Editing a minibinder against a Trifolium RNase H type-1 domain-containing protein

The binder covers a two-part surface on its target, an RNase H type-1 domain-containing protein from Trifolium. One part is the end of a helix and the loop after it, where leucine and tyrosine sit beside an aspartate. The other is a strand running into a loop, with exposed backbone, several hydrophobic side chains and another aspartate.

Target sequence: MLVFWPRPSEDQVALNVDGSSYGNHGPAGYGGLIRNRQGLWISGFSGHINHADSLEAELLAIMHGLMLVWDYGYPNVSCISDCKNALRLIDLEPIFQPPKYIAIINAIQELISRDWNVSFVHTYREANQCADFMAKLGTKSMNNCFEIFTDIFLEPPTDLTSLLESDAEGTGYSRTNWTKARFCLGSCF

The binder has 63 residues and three helices, and it starts as: MSDPFGPGTPRERRRRALRDFLEAPSDQFLRGMIDANGRPKTEEQREAVVARLKARARRQLAR

Backbone model:
Amino acid sequence: MLVFWPRPSEDQVALNVDGSSYGNHGPAGYGGLIRNRQGLWISGFSGHINHADSLEAELLAIMHGLMLVWDYGYPNVSCISDCKNALRLIDLEPIFQPPKYIAIINAIQELISRDWNVSFVHTYREANQCADFMAKLGTKSMNNCFEIFTDIFLEPPTDLTSLLESDAEGTGYSRTNWTKARFCLGSCF
Amino acid sequence: MSDPFGPGTPRERRRRALRDFLEAPSDQFLRGMIDANGRPKTEEQREAVVARLKARARRQLAR
């Protein structure tokens, strides 16, 4: 099955988010990027937290991503995550929310409730590679003086250039055979 | 010609970009700001966005 970067509608920006962790309650990162419909970089973020599980990292990525889009003043955002469990938690009635995540979920709900339009889109990890890169930068951060921090990226990391171009051109990624898609010649996008 | 990535490590280049933004946001950045209707933001709206992003940039550079 081929999967693609979910291009936003004409009036939206796309916010791709991802979390990364070195296991349960170890060093973790979160990150993402904001792009227009053409796939052009608007901004990005990469954050570190000294101790979190993978689901916390995914939720922090959503929260900090939405905060960044709000600070830019974009009124219509498509928030794209490859974590079904994080998206499910955001939809839960408050009584069913696990206590461990309730503070982050409440912050996300406050952001959603503001005067703008937020939609959530599930994607597959193969079509979320730019956000994965940003999250892993956060996980690998060496600055342990702060328990949690988030850095913004006005310009894309140079290592993302090929992935950004690939997404903008509408390249499809294989879910079960990524290596095979890489070897297609002349007609692969 | 000049190095397309500029001198320094990736971290040093990112910090330089933040300092340049604090000095003056680029014309390209300012023109890219739109409102809910797809129209250019007003000067007042742009100033508010720039102020919020400068606050983030200052906190980041302090680390």

In this design, the binder's first helix lays L18 and F21 against the target's L154. Its third helix runs from the target's D71 and Y72 toward D151 and I152, and the loop before that helix passes the target's G73 and P75. Each mutant is compared with the parent sequence, meaning the best design so far. All structures and effects on binding described here come from computation rather than measurement, and they may be mistaken.

The first mutant makes the edits I34V and K41L in the loop before the third helix. I34 only grazes the target's G73 and P75, while K41 rests on G73 and hydrogen bonds to its backbone. The mutant underperforms by a wide margin in silico and is dropped. It cannot be placed reliably on the target, so there are no new contacts to read. A leucine side chain cannot make lysine's hydrogen bond, which may contribute, but the effects of the two edits cannot be separated.

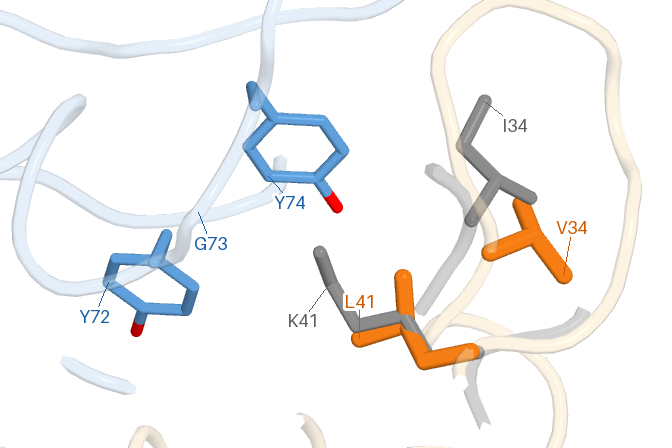
I34V and K41L are laid onto the parent sequence's pose near the target's Y72, G73 and Y74, with old side chains gray, new ones orange and target residues blue. In every panel, a dashed line is a polar contact in that particular model; the description keeps to bonds found in a majority of the models.

R14N changes a first-helix arginine that lies against the target's F153. This mutant is expected to be a stronger binder, and it becomes the parent sequence. N14 still touches F153 and also hydrogen bonds to the backbone of the target's I152 and L154. A short amide can both donate and accept hydrogen bonds, which probably suits this exposed backbone. The whole binder shifts too: its R11 gains a hydrogen bond to the target's S141, while its F5 leaves the target's T158, its K41 comes off the target's G73, and its R52 loses a salt bridge to the target's D71.

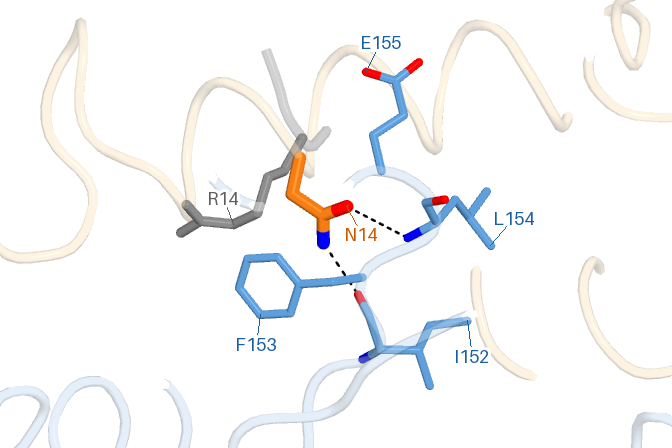
R14N is shown with the target's I152, F153, L154 and E155.

A36P edits a loop alanine that now sits against the target's D11. Predicted binding is about the same, so alanine stays. The proline touches the target's P75 instead, and trading one small contact for another may simply balance out.

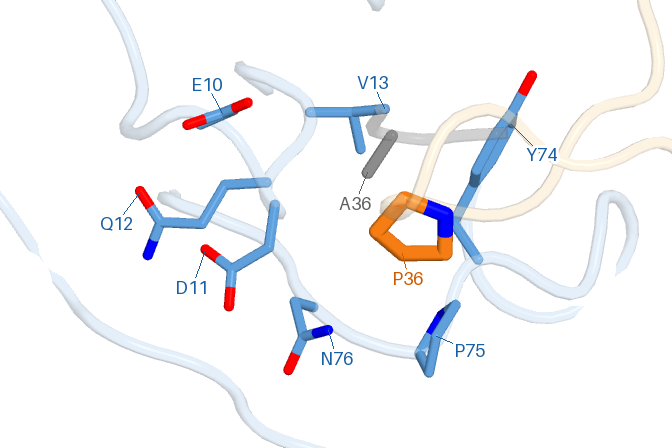
A36P is shown among target residues including D11, Q12, Y74 and P75.

The next mutant pairs I34L in the loop with V49A in the third helix. In the parent sequence, I34 hydrogen bonds through its backbone to the target's Y74, and V49 leans on the target's Y72. The pair performs much like the parent sequence in silico and is not kept. L34 only brushes Y74, while A49 still reaches Y72, which suggests that a small side chain can suffice at position 49.

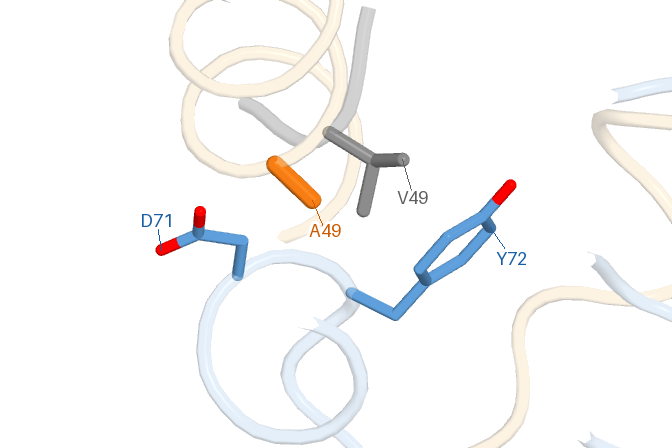
V49A is shown beside the target's D71 and Y72.

R11E reverses a charge in the first helix, where R11 hydrogen bonds to the target's S46 and S141 and forms a salt bridge with its D151. The prediction hardly moves, and R11 remains. E11 gives up those polar contacts and lies against the target's L137. Polar contacts at an interface's edge compete with water, so these may be worth less than they appear.

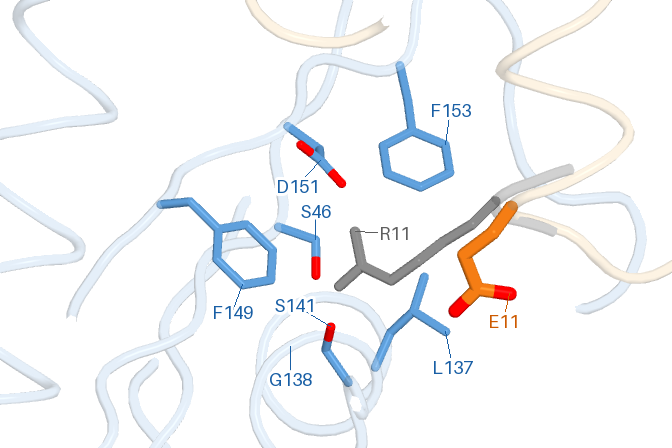
R11E is shown with target residues including S46, L137, S141 and D151.

I34Y and R52V come together. I34 has its backbone bond to the target's Y74, and R52, in the third helix, lies along the target's D71 and hydrogen bonds to its backbone. The mutant is expected to be a far weaker binder and is discarded. No dependable model of the complex emerges. Valine lacks arginine's reach and hydrogen bond donors and is less suited to a helix, so R52V is a plausible cause, though the tyrosine could contribute.

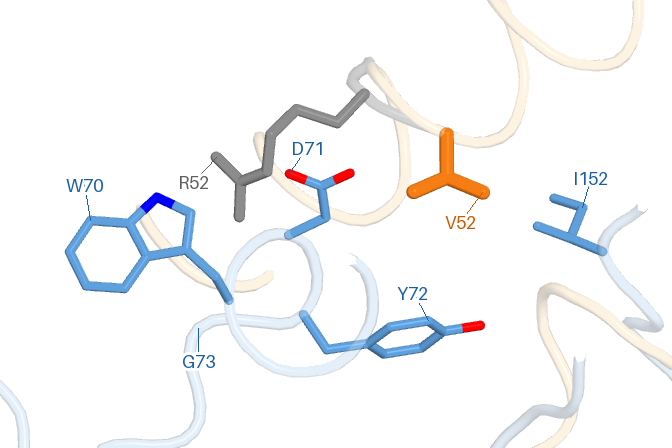
R52V is laid onto the parent sequence's pose near the target's W70, D71, Y72, G73 and I152.

L18S and Q60K alter the first and third helices. L18 nestles against the target's I152 and L154, while Q60 touches the target's D151 and hydrogen bonds to the backbone of I152. In silico the mutant underperforms badly, and the parent sequence stands. Its position on the target is uncertain. Serine offers little hydrophobic surface, and lysine may not reproduce glutamine's backbone bond, so either edit could be responsible.

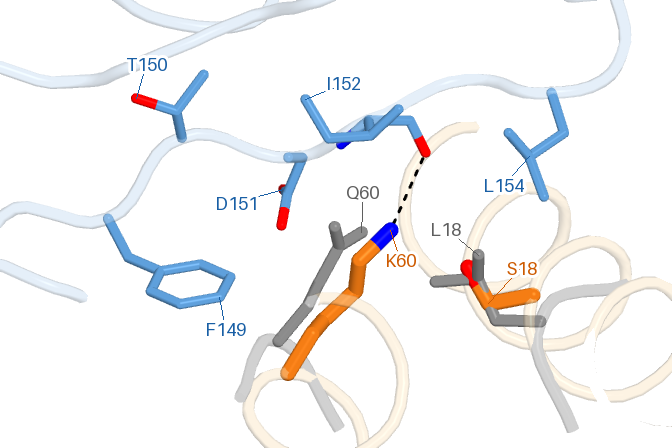
Q60K and L18S are shown with the target's F149, T150, D151, I152 and L154.

R56E and Q60F both fall in the third helix. R56 stretches across the target's L68 and I152 and forms a salt bridge with its D71, and Q60 holds the target's strand as before. Much weaker binding is predicted, so neither edit is carried forward. Again there is no trustworthy placement. Glutamate would probably repel the target's D71, and a phenylalanine side chain cannot replace the hydrogen bond to the strand.

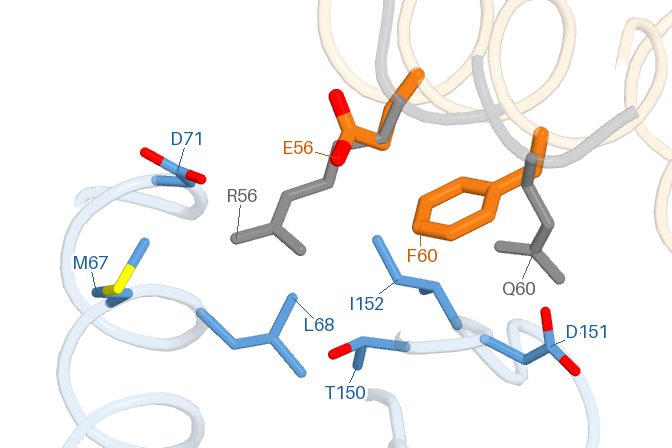
R56E and Q60F are shown with target residues including L68, D71, D151 and I152.

I34F is a single edit at the loop residue whose backbone bonds to the target's Y74. It comes out roughly level with the parent sequence in silico and is not adopted. F34 merely skims the target's G73, while the binder's K41 regains contact with G73 and its R52 recovers the salt bridge to the target's D71. A ring is apparently tolerated here, which points toward R52V as the trouble in the I34Y mutant without proving it.

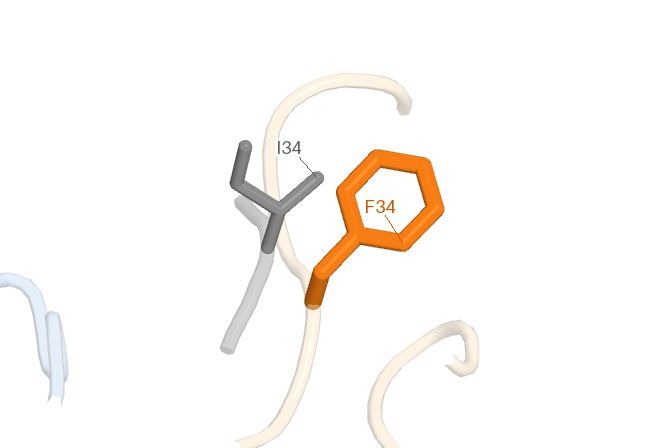
I34F is shown with the old binder laid onto the new pose and no target residue near enough to draw.

Another mutant combines S2G with Q60F. S2, in the opening loop, has no lasting contact with the target, whereas Q60 meets the target's D151 and the backbone of I152. This is expected to be a much weaker binder, and it is set aside. It finds no convincing place on the target. Losing glutamine's backbone bond is the likelier explanation, since all three mutants that replace Q60 fare very poorly, although each carries a second edit.

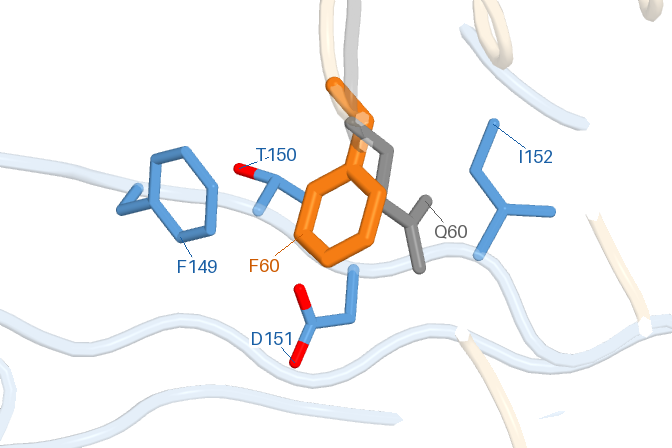
Q60F is shown beside the target's F149, T150, D151 and I152.

I34V now appears with K41F. The backbone of I34 bonds to the target's Y74, and K41 hydrogen bonds to the backbone of the target's Y72. The mutant outperforms in silico and takes over as the parent sequence. V34 keeps the backbone bond, F41 settles against Y74, and the binder's N37 gains a hydrogen bond to the target's D11. An aromatic ring may cover the tyrosine in a way that leucine could not in the first mutant. That mutant also lacked R14N, however, so the comparison does not isolate F41.

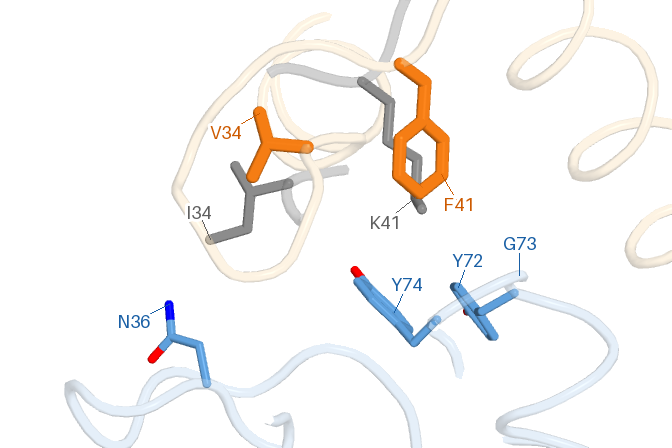
K41F and I34V are shown with the target's N36, Y72, G73 and Y74.

F5Y and M33L change two loop residues, neither of which touches the target consistently. The result is expected to be a stronger binder, and both edits join the parent sequence. Y5 still makes no regular contact, but L33 now meets the target's Y72, alongside the binder's V49 and L53. Fuller hydrophobic cover of that ring is a reasonable explanation, though an indirect effect of Y5 cannot be excluded.

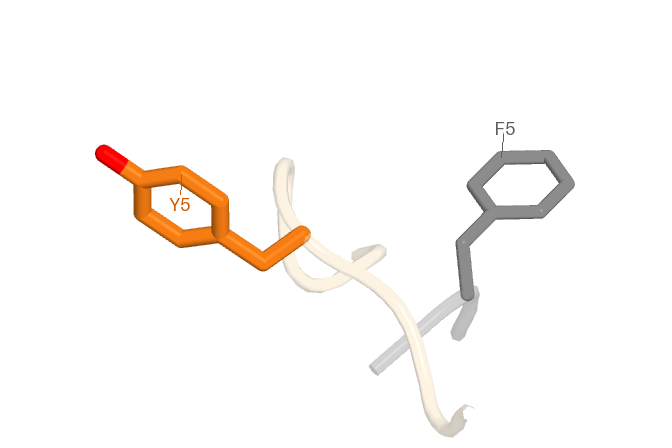
F5Y is shown with the old binder laid onto the new pose, with no target residue close enough to appear.

F41L and R56K replace the loop phenylalanine on the target's Y74 and the third-helix arginine that meets the target's L68, D71 and I152. The mutant underperforms in silico, so F41 and R56 stay. L41 makes no steady contact, and the bond from the binder's N37 to the target's D11 disappears. K56 keeps the salt bridge to D71 and still touches I152, but no longer L68. Both edits give up packing, which suggests that matching hydrophobicity or charge is not enough, although their shares of the loss are unknown.

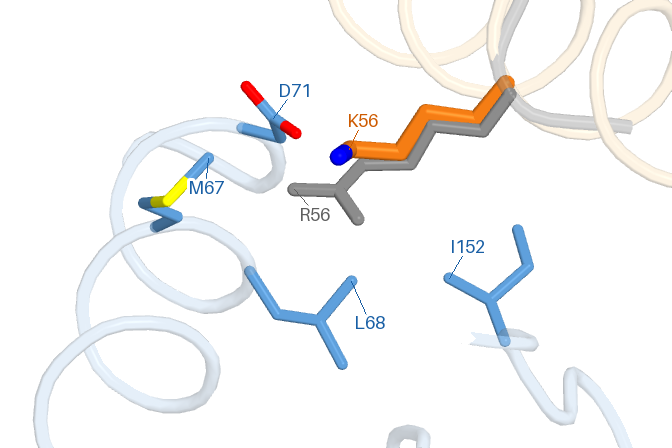
R56K is shown with the target's M67, L68, D71 and I152.

N14T edits the first-helix asparagine that touches the target's F153 and bonds to the backbone of its I152. A weaker binder is expected, and N14 is retained. T14 makes the same contacts, so these do not explain the result. Elsewhere, the binder's R11 loses its bond to the target's S46 and the binder's F29 comes off the target's L154. Threonine's branched shape may seat the helix a little differently.

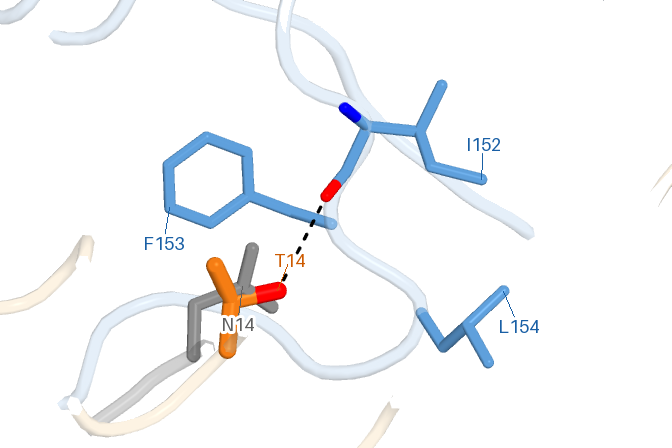
N14T is shown beside the target's I152, F153 and L154.

L18D puts an aspartate in place of the first-helix leucine that rests on the target's I152 and L154. It underperforms severely in silico and is rejected. D18 has no stable contact, and the binder shifts. Its Y5 takes the place of its P10 on the target's L137, and its R11 trades bonds to the target's S46 and D151 for contact with C145 and F149. The likely cause is the cost of burying a charge against hydrophobic side chains, and the earlier L18S mutant is consistent with a need for nonpolar bulk here.

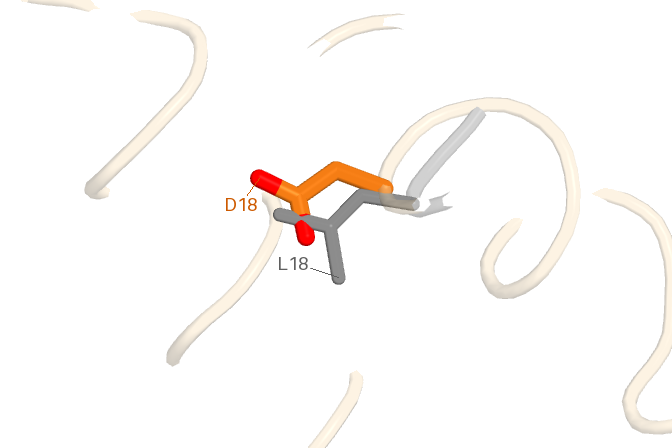
L18D is shown with the old binder laid onto the new pose and no target residue within drawing range.

R13T and L53Y are made together. R13, in the first helix, only grazes the target's T158 and D159, while L53, in the third, sits against the target's Y72. The mutant is expected to be a far weaker binder, and the parent sequence is unchanged. T13 has no steady contact. Y53 touches the target's L68, Y72, I152 and L154 and hydrogen bonds to its S43, and the binder's P10 reaches the target's P157. Meanwhile, the binder's R56 loses the target's L68, and the binder's N37 loses the target's D11. The contacts alone do not account for so large a drop. Tyrosine may crowd the interface, or threonine may weaken the first helix.

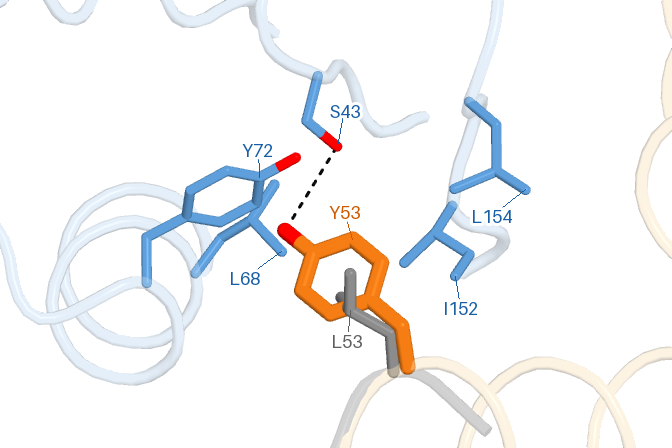
L53Y is shown with the target's S43, L68, Y72, I152 and L154.

The best design overall carries F5Y, R14N, M33L, I34V and K41F. It far outperforms the starting design in silico, and its interface is modelled with confidence.

Final sequence: MSDPYGPGTPRERNRRALRDFLEAPSDQFLRGLVDANGRPFTEEQREAVVARLKARARRQLAR

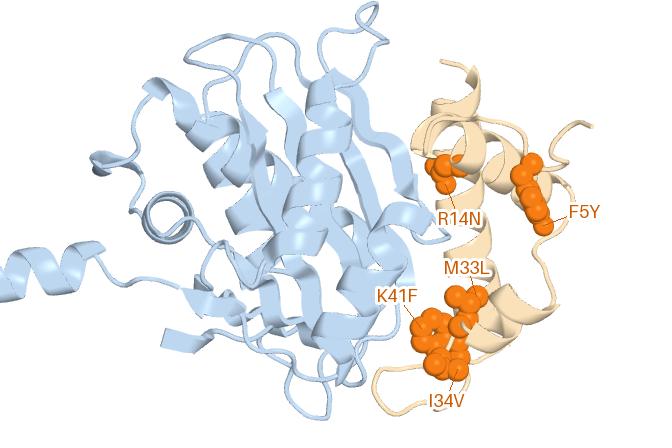
The whole final complex is shown with the target pale blue, the binder pale orange and the side chains that differ from the start as orange spheres.

Along the target's strand and the loop after it, the predictions favor backbone hydrogen bonds next to hydrophobic packing. On the binder, that means asparagine at 14 rather than arginine or threonine, and leucine at 18 to cover the target's I152 and L154. Glutamine at 60 also appears important, though the evidence comes from paired edits. The binder's F21, F29 and R63 contact this region too, but they are untested.

Around the target's helix end, the favored design has arginines at binder positions 52 and 56 facing the target's D71, moderate aliphatic side chains at 33, 49 and 53 around its Y72, and phenylalanine at 41 against its Y74. These preferences also rest on paired edits. Binder positions 11, 34 and 36 are more forgiving. The predictions argue against an acidic side chain at 18 and, less directly, against serine there, an acid facing the target's D71, leucine at 41, a bulky ring at 53, or giving up the hydrogen bonds that positions 52 and 60 make to the target's backbone.